Design review of an antibody Fv against bacterial adenosylmethionine decarboxylase

A lone histidine, in a loop leading into a short helix, marked the site addressed on bacterial adenosylmethionine decarboxylase, an enzyme of polyamine synthesis. Around it lay a mostly helical surface that mixed many acidic side chains with a few basic and nonpolar ones. All structures and outcomes here were computed, and no experiment supports the statements about binding.

Target sequence: MGVKKPEFGFGVHLMMDGYGCHRDLLEDIGLIYNFLDEYPAAMDMTKIMPPYVFRYNGAVPEDWGISGFVLIAESHISIHTFPEKLYLSVDIFSCKPFDVDKAVEAIRDQFQIKKYEMNVLDRGQEFPNTLSASAQVVRMDRSLRQRTR

Starting Fv: VH: DVQLQESGPSLVKPSQTLSLTCSVTGDSLSRNVLSWIRKFPGNRLEYMGYVLSNGKTNYNPSLKSRISITRDTSKNQYYLDLNSVTTEDTATYYCANFNLNYWGQGTLVTVSA VL: DIVLTQSPATLSVTPGNSVSLSCRASQSIDDQLHWYQQKSHESPRLLIKAASTLFSGIPSRFSGSGSGTDFTLSINSVETEDFGMYFCQQNYENLYTFGGGTKLEIK

Backbone model:
């Protein structure tokens, strides 16, 4: 049984920061590629590209790591690691509902995160999800234009 | 879900090399890192080590001189080699994913003259 | 190495009663303590992750608590299928270690 789609609102953005992660996992470009490649399907989401994953070197020697992202039909998933600092950041932004707690658990397990922060934001709060909501936006836009013209 | 299955000989003679294979099917996220664990008679569990998708390994220091964990990405198979075994290496050997969420069925290896 | 000490070694219980199993770590491991069940002729099964998080598919009569060095697995109203070995495991350091186990048996 699906949840009724709200009239407005684009989607949920999960931002997760992990600390004390297992260094070997943060250095493994293949592991990170496989995560980005496989995890969208686990959330019942569809990739629209293969993941792009690469090693980068930052401004100082200890700020190297692995960066990657994958675009999904619903938005994106991105990862940045800093192995020398045992840190990673993960972003999941999607217009398709997903279980945030399960996502955090999966990421924590994947990278053996000892401590983490998370923030969850509702984005695009004025995005119309139905034809009737879209019509409201058009009517309001016409009203505003008449007042400022 | 992932399925893991150990295979190899059930009997190994002292001083020989114990060689086991772990075959992995299913969820590819769990196939990135493979661990080996053994359970001795008397129910003591020992973590043996792991291999990452990039081939990097980490071994229990007590086994470091005798153990090799390797992988064949084309076959989704992982291998345990334990050299110079003694009767004290008699145990049930398991493969598992890195977080030990999923375990194989285990295979008993007896080391006996 | 981080030593995990489980007590008691054996715990006899009548089905329907509740029990608690103890695991003590030789140093603080924050919440990085996991609980497994192993029945005869089966592989270990993860019950509790990170001290208190119930793993998917595990009955709610199992629960975990603790942090730092002292951890407890509780089974509310033990059922006949719960008898077997219980192990704690830490992944705070790269060298994982297990406790010596607690055997839960019918009284």
């Amino acid at each position: 049984m699906g949840v009724k789609k709200p009239e407005f609102g684009f989607g949920v953005h999960l931002m997760m920061d992990g600390y004390g992660c297992h260094r070997d996992l943060l250095e493994d470009i293949g592991l990170i590629y496989n995560f980005l490649d496989e995890y969208p399907a686990a959330m019942d989401m569809t990739k629209i590209m293969p993941p792009y994953v690469f090693r980068y070197n930052g401004a100082v020697p200890e700020d190297w790591g692995i960066s990657g992202f994958v675009l999904i039909a619903e938005s994106h998933i991105s990862i940045h690691t800093f192995p020398e600092k045992l840190y990673l950041s993960v972003d999941i932004f999607s217009c398709k509902p997903f279980d945030v707690d399960k996502a955090v658990e999966a990421i924590r397990d994947q990278f053996q995160i000892k401590k983490y922060e998370m923030n969850v934001l509702d984005r695009g709060q004025e995005f119309p999800n139905t034809l009737s909501a879209s019509a409201q936006v058009v009517r309001m836009d016409r009203s505003l234009r008449q007042r400022t013209r | 879900d992932v399925q893991l299955q150990e295979s190899g000989p059930s009997l190994v003679k002292p001083s020989q090399t114990l060689s086991l294979t772990c075959s992995v099917t299913g969820d590819s996220l769990s196939r990135n890192v493979l661990s080996w664990i053994r359970k001795f008679p008397g129910n003591r569990l020992e973590y043996m080590g792991y291999v990452l998708s990039n081939g990097k390994t980490n071994y229990n220091p007590s086994l470091k001189s005798r153990i090799s964990i390797t992988r064949d990405t084309s076959k989704n198979q992982y291998y345990l080699d334990l050299n110079s075994v003694t009767t004290e290496d008699t145990a049930t050997y398991y493969c598992a994913n890195f977080n030990l969420n999923y375990w194989g069925q285990g295979t008993l290896v007896t080391v006996s003259a | 190495d981080i030593v995990l000490t489980q007590s008691p070694a054996t715990l006899s219980v009548t089905p329907g009663n509740s029990v608690s199993l103890s695991c003590r770590a030789s140093q603080s491991i924050d919440d990085q303590l996991h609980w497994y069940q192993q029945k005869s002729h089966e592989s270990p099964r993860l019950l509790i992750k990170a001290a208190s998080t119930l793993f998917s598919g595990i009955p709610s009569r199992f629960s975990g608590s603790g942090s730092g060095t002292d951890f407890t697995l509780s089974i509310n109203s033990v059922e006949t299928e719960d008898f077997g070995m219980y192990f704690c495991q830490q992944n705070y350091e790269n060298l994982y270690t297990f406790g010596g186990g607690t055997k839960l048996e019918i009284k």

HC and LC mark residues of the binder's heavy and light chains, numbered sequentially along each chain rather than by an antibody scheme. Each variant was made from the best design so far.

1. The binder bearing LC Asn94 to Asp was predicted to hold the target about as well as the starting design. This CDR-L3 residue lay against target His22 and hydrogen bonded to it, and the similarly shaped aspartate did the same. Elsewhere, LC Gln32 lost its contact with target Lys114. The added charge brought no evident benefit, and Asn94 stayed.

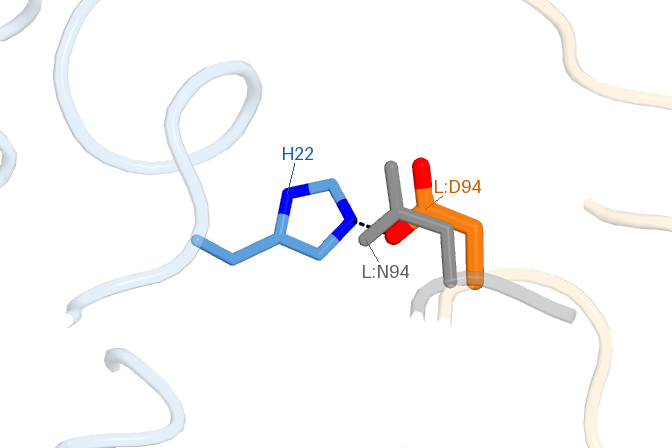
LC Asn94 to Asp beside target His22, with the old side chain in gray, the new one in orange and target residues in blue. Here and below, any dashes link polar atoms that lie close in one sampled model; the discussion ignores those that don't recur across predictions.

2. With HC Leu52 to Ala and LC Ala50 to Gln made together, predicted binding improved. In CDR-H2, the leucine had rested against target Asp24, whereas the alanine only grazed target Asp28. In CDR-L2, position 50 just brushed target Arg108 both before and after. The gains appeared elsewhere: HC Leu29 formed a backbone hydrogen bond to target Glu38, and LC Lys49 a salt bridge to target Glu105. Against these, HC Asn99 stopped resting on target Asp109, and HC Lys56 came near the like charge of target Arg23. The Fv may have settled a little differently, but neither replacement could be credited alone. Both were carried forward.

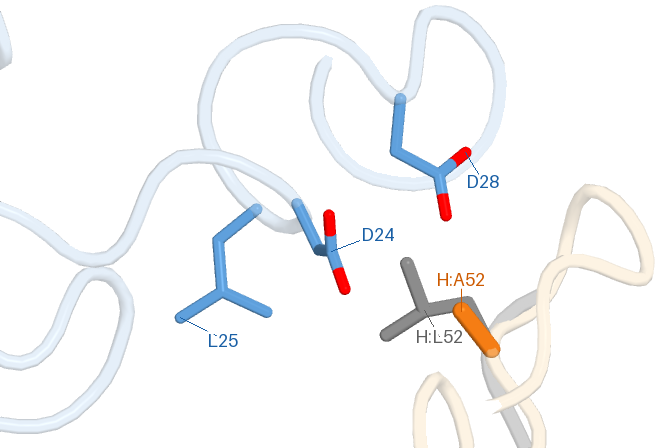
HC Leu52 to Ala, shown with target Asp24, Leu25 and Asp28.

3. In the variant with HC Asp27 to Ala and HC Tyr50 to Thr, the modelled association was far weaker than in the best design so far. Asp27, in CDR-H1, had sat near the like charge of target Glu38, while Tyr50, in CDR-H2, had hydrogen bonded to target Asp24. The variant could not be placed reliably on the target, so its contacts were unknown. Threonine was plausibly too short to stand in for tyrosine, though the aspartate might also have supported its own loop. Neither replacement was kept.

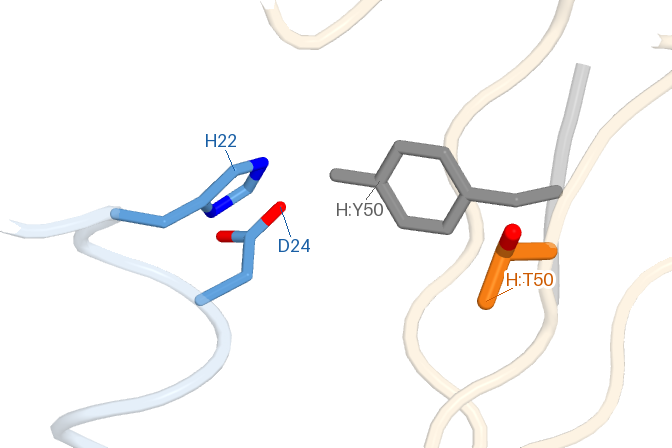
HC Tyr50 to Thr, shown with target His22 and Asp24.

4. HC Phe98 to Gln gave a binder predicted to bind far more weakly than the best design so far. The CDR-H3 phenylalanine had nestled among target His22, Leu25 and Gln112, and with glutamine no trustworthy complex emerged. A polar amide was probably a poor cover for the leucine and the neighboring histidine ring. Phe98 was retained.

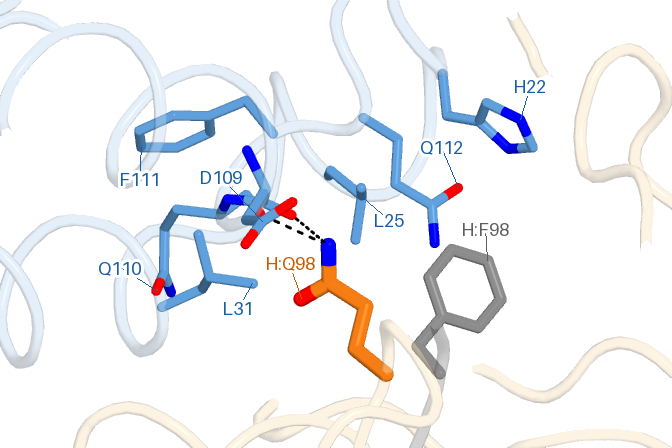
HC Phe98 to Gln, shown with target His22, Leu25, Leu31, Asp109, Gln110, Phe111 and Gln112.

5. When the binder carried HC Phe98 to Leu and LC Gln50 to Ala, its expected affinity held about steady. Leucine kept the contacts with target Leu25 and Gln112 but no longer reached target His22, which gained a hydrogen bond from HC Tyr50. The alanine gave up the glutamine's faint touch on target Arg108. Set beside variant 4, this suggested that nonpolar bulk mattered more than aromaticity at HC position 98, although the second replacement blurred the comparison. Neither was adopted.

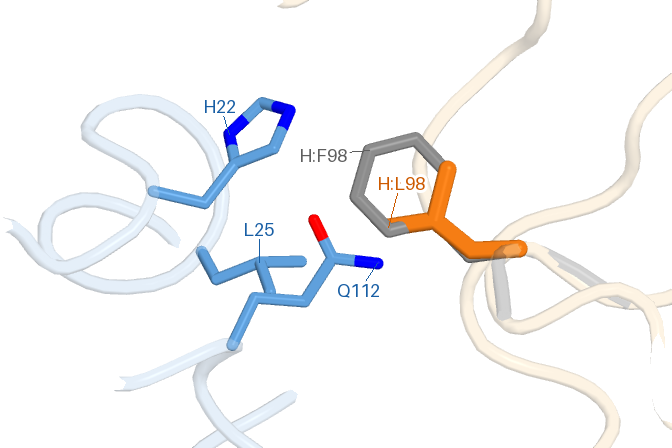
HC Phe98 to Leu, shown with target His22, Leu25 and Gln112.

6. The binder bearing LC Asn94 to Ser was predicted to bind about as well as the best design so far. Serine preserved the hydrogen bond to target His22 while losing the asparagine's broader contact with it. As in variant 1, a small hydrogen-bonding side chain seemed sufficient here. Asn94 remained.

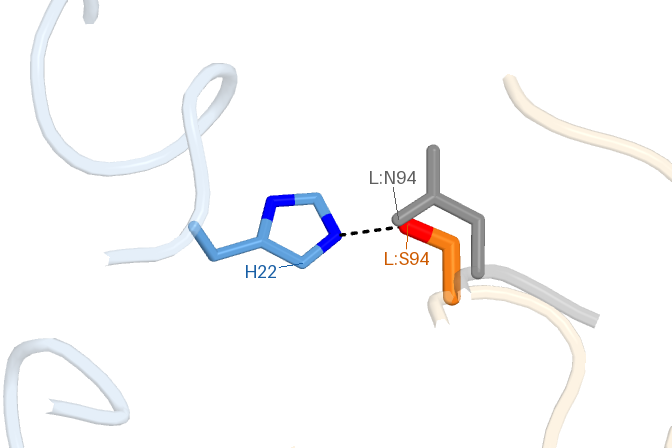
LC Asn94 to Ser beside target His22.

7. Once HC Asn101 to Trp was made, computed binding improved. The asparagine, in CDR-H3, had made no consistent contact with the target, whereas the tryptophan lay against target Asp109. LC Gln50 also gained a hydrogen bond to that aspartate. The broad indole probably filled space that the short amide had left open, adding contact surface while leaving the carboxylate available to polar partners. Trp101 was carried forward.

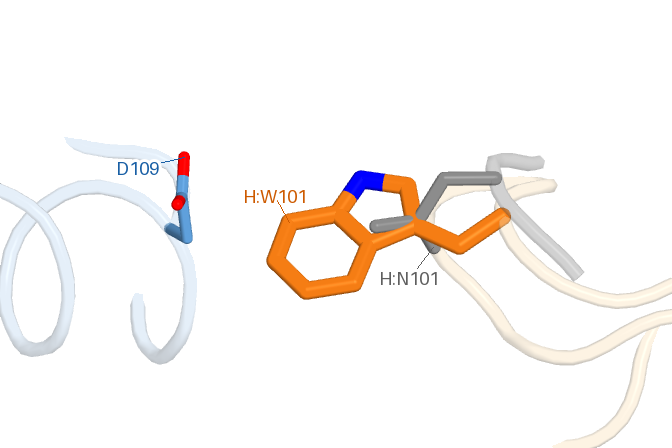
HC Asn101 to Trp beside target Asp109.

8. In the LC Gln32 to Phe variant, the predicted hold on the target was stronger than in the best design so far. The CDR-L1 glutamine had only skimmed target Arg108 and Ile113, but the phenylalanine pressed against target Arg108, Gln112 and Lys114. These side chains have polar tips on hydrocarbon stems, which likely offered a good bed for a flat ring. The gain came despite lost contacts between HC Tyr50 and target His22, LC Lys49 and target Glu105, and LC Gln50 and target Arg108. Phe32 was carried forward.

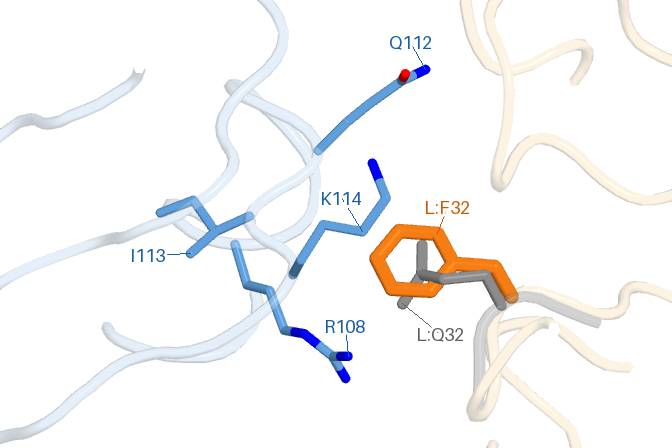
LC Gln32 to Phe, shown with target Arg108, Gln112, Ile113 and Lys114.

9. HC Ser53 to Thr yielded a binder predicted to bind about as strongly as the best design so far. The CDR-H2 serine had hydrogen bonded to target Asp28 through both backbone and side chain. Threonine kept the backbone bond, lost the other and leaned against target Gly30. The exchange appeared roughly even, and Ser53 stayed.

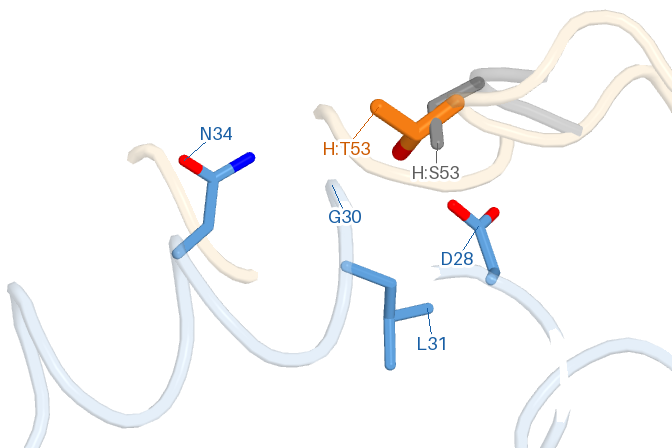
HC Ser53 to Thr, shown with target Asp28, Gly30, Leu31 and Asn34.

10. When the binder carried HC Trp101 to Phe, its expected affinity fell. Phenylalanine still lay against target Asp109, and LC Lys49 even regained close contact with target Glu105, so the contacts did not explain the loss. The indole's larger surface or its polar NH may have mattered. Trp101 was retained.

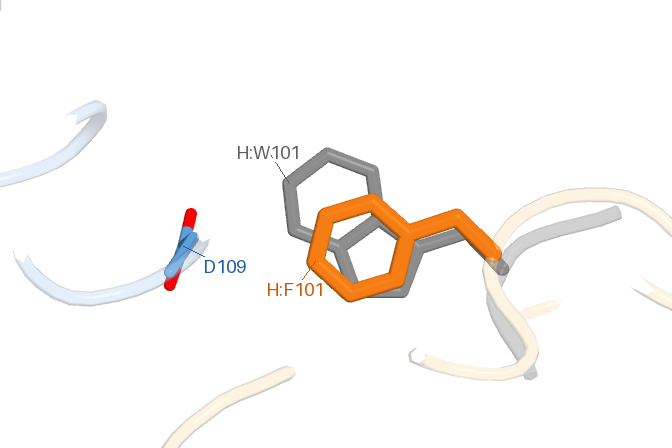
HC Trp101 to Phe beside target Asp109.

11. The binder bearing LC Thr53 to Lys was modelled as binding about as well as the best design so far. Both side chains at this CDR-L2 position made only glancing contact with target Glu105. The lysine formed no salt bridge, suggesting that an opposite charge merely placed nearby offered little. It was not adopted.

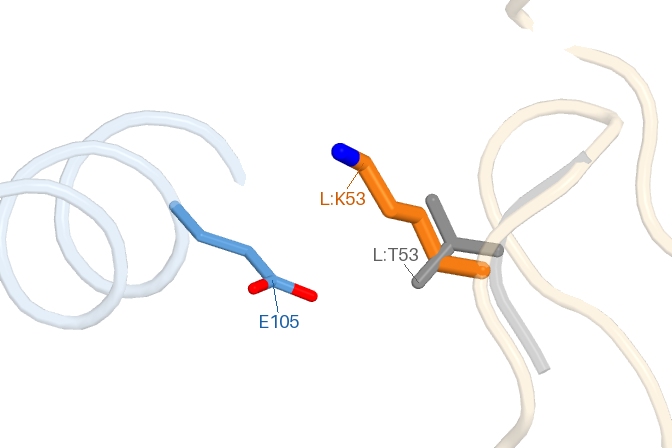
LC Thr53 to Lys near target Glu105.

12. With HC Ala52 to Thr, predicted binding was essentially unchanged. Alanine had grazed target Asp28, and threonine grazed both that residue and target Asp24 without hydrogen bonding to either. The position seemed to accept either small side chain, and Ala52 stayed.

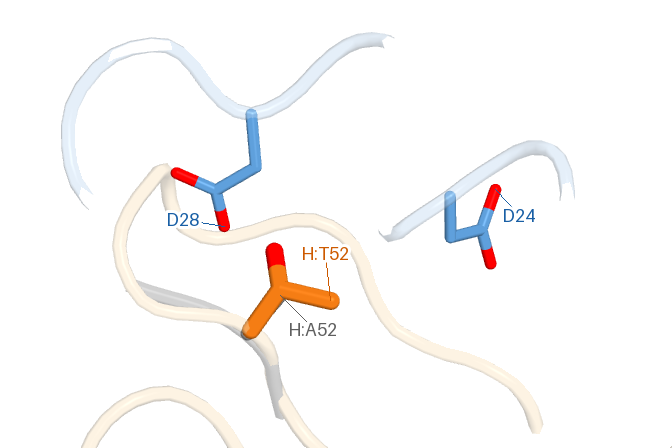
HC Ala52 to Thr, shown with target Asp24 and Asp28.

13. In the variant with HC Lys56 to Arg and LC Phe32 to Leu, the computed association was weaker than in the best design so far. In CDR-H2, arginine preserved the lysine's salt bridges to target Asp24 and Glu27 and no longer sat close to target Arg23. Leucine at LC position 32 reached only target Lys114, giving up Arg108 and Gln112. New contacts from HC Tyr50 to target His22 and from LC Lys49 to target Glu105 did not compensate. Loss of the ring was the likelier cause, in keeping with variant 8, but the pairing left this unproven. Neither replacement was kept.

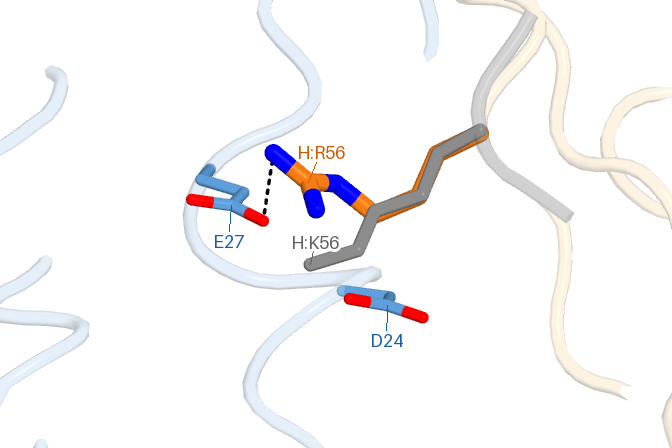
HC Lys56 to Arg, shown with target Asp24 and Glu27.

14. HC Phe98 to Asn produced a binder predicted to bind far more weakly than the best design so far. The ring that had lain among target His22, Leu25 and Gln112 was gone, and no dependable binding arrangement was found. Both amides tried here had now been very costly while leucine had been tolerated, which pointed to a need for a hydrophobic side chain. Phe98 remained.

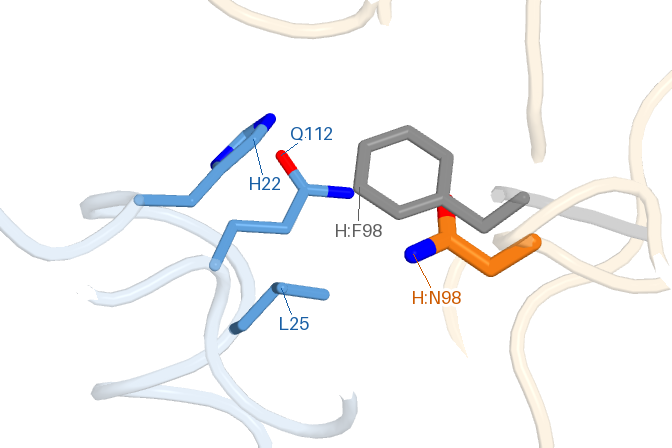
HC Phe98 to Asn, shown with target His22, Leu25 and Gln112.

15. When the binder carried HC Leu29 to Arg and HC Ser53 to Thr, its expected affinity stayed about level. The CDR-H1 leucine had rested against target Phe35 and Gln110, with a backbone hydrogen bond to target Glu38, while arginine merely brushed Glu38. This time threonine kept the serine's hydrogen bonds to target Asp28 as well as touching Gly30, and HC Asn54 added a backbone bond to Asp28. Those gains may have offset the loss, or Leu29 may have contributed less than its contacts implied. Neither replacement was adopted.

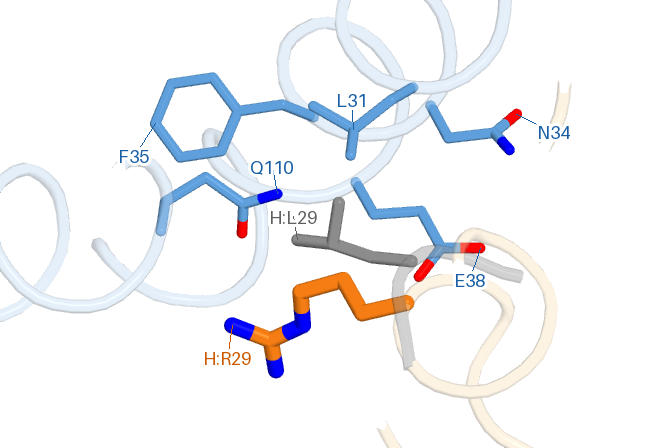
HC Leu29 to Arg, shown with target Leu31, Asn34, Phe35, Glu38 and Gln110.

16. The binder bearing HC Trp101 to Lys was predicted to bind less well than the best design so far. Lysine traded the ring's contact with target Asp109 for a salt bridge to it, but LC Lys49, a framework residue, lost its bridges to target Glu105 and Asp109. The new charge apparently displaced an existing partner while also sacrificing the indole's surface. Trp101 was retained.

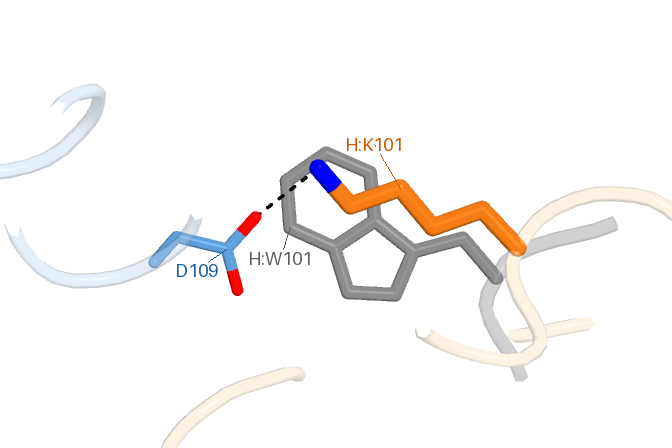
HC Trp101 to Lys beside target Asp109.

The best design overall was variant 8, which combined HC Leu52 to Ala, HC Asn101 to Trp, LC Gln32 to Phe and LC Ala50 to Gln. It was predicted to bind far better than the starting Fv, with a confidently modelled interface.

Final Fv: VH: DVQLQESGPSLVKPSQTLSLTCSVTGDSLSRNVLSWIRKFPGNRLEYMGYVASNGKTNYNPSLKSRISITRDTSKNQYYLDLNSVTTEDTATYYCANFNLWYWGQGTLVTVSA VL: DIVLTQSPATLSVTPGNSVSLSCRASQSIDDFLHWYQQKSHESPRLLIKQASTLFSGIPSRFSGSGSGTDFTLSINSVETEDFGMYFCQQNYENLYTFGGGTKLEIK

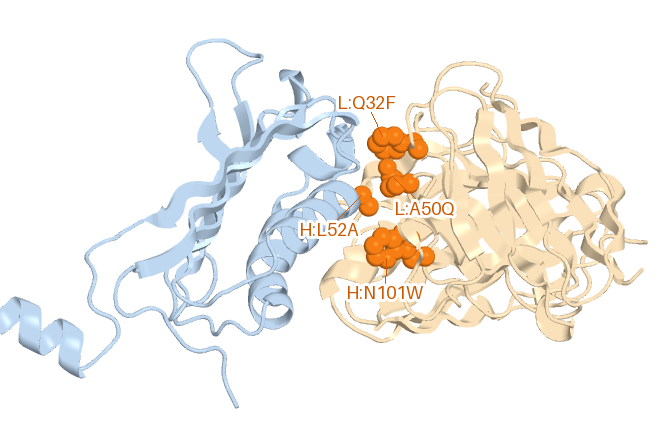
The whole final complex, with the target in pale blue, the binder in pale orange and side chains that differ from the start as orange spheres.

The predictions favored a binder with large side chains at three positions. HC position 98 needed hydrophobic bulk against target Leu25 and Gln112, supplied by phenylalanine or, in a paired variant, leucine. HC position 101 did best with tryptophan against target Asp109, ahead of asparagine, phenylalanine and lysine. LC position 32 favored phenylalanine across target Arg108, Gln112 and Lys114.

Around these, the favored design kept polar partners for the target's charges: HC Tyr50 for Asp24, HC Lys56 for Asp24 and Glu27, HC Ser53 for Asp28, LC Lys49 for Glu105 and Asp109, and LC Asp31 for Arg108. HC Asn99 and LC Tyr96 hydrogen bonded to target Gln112. Most of these were never varied alone, so their individual worth remained uncertain. HC positions 52 and 53 accepted small side chains, and LC position 94 accepted each small hydrogen-bonding partner tried for target His22.

The predictions argued against amides at HC position 98, against anything smaller than tryptophan among the residues tried at HC position 101, and against replacing HC Asp27 and Tyr50 together with alanine and threonine. Although the site was acidic, no variant that added positive charge improved predicted binding, and the clearest gains came from aromatic rings placed where polar side chains had made little contact.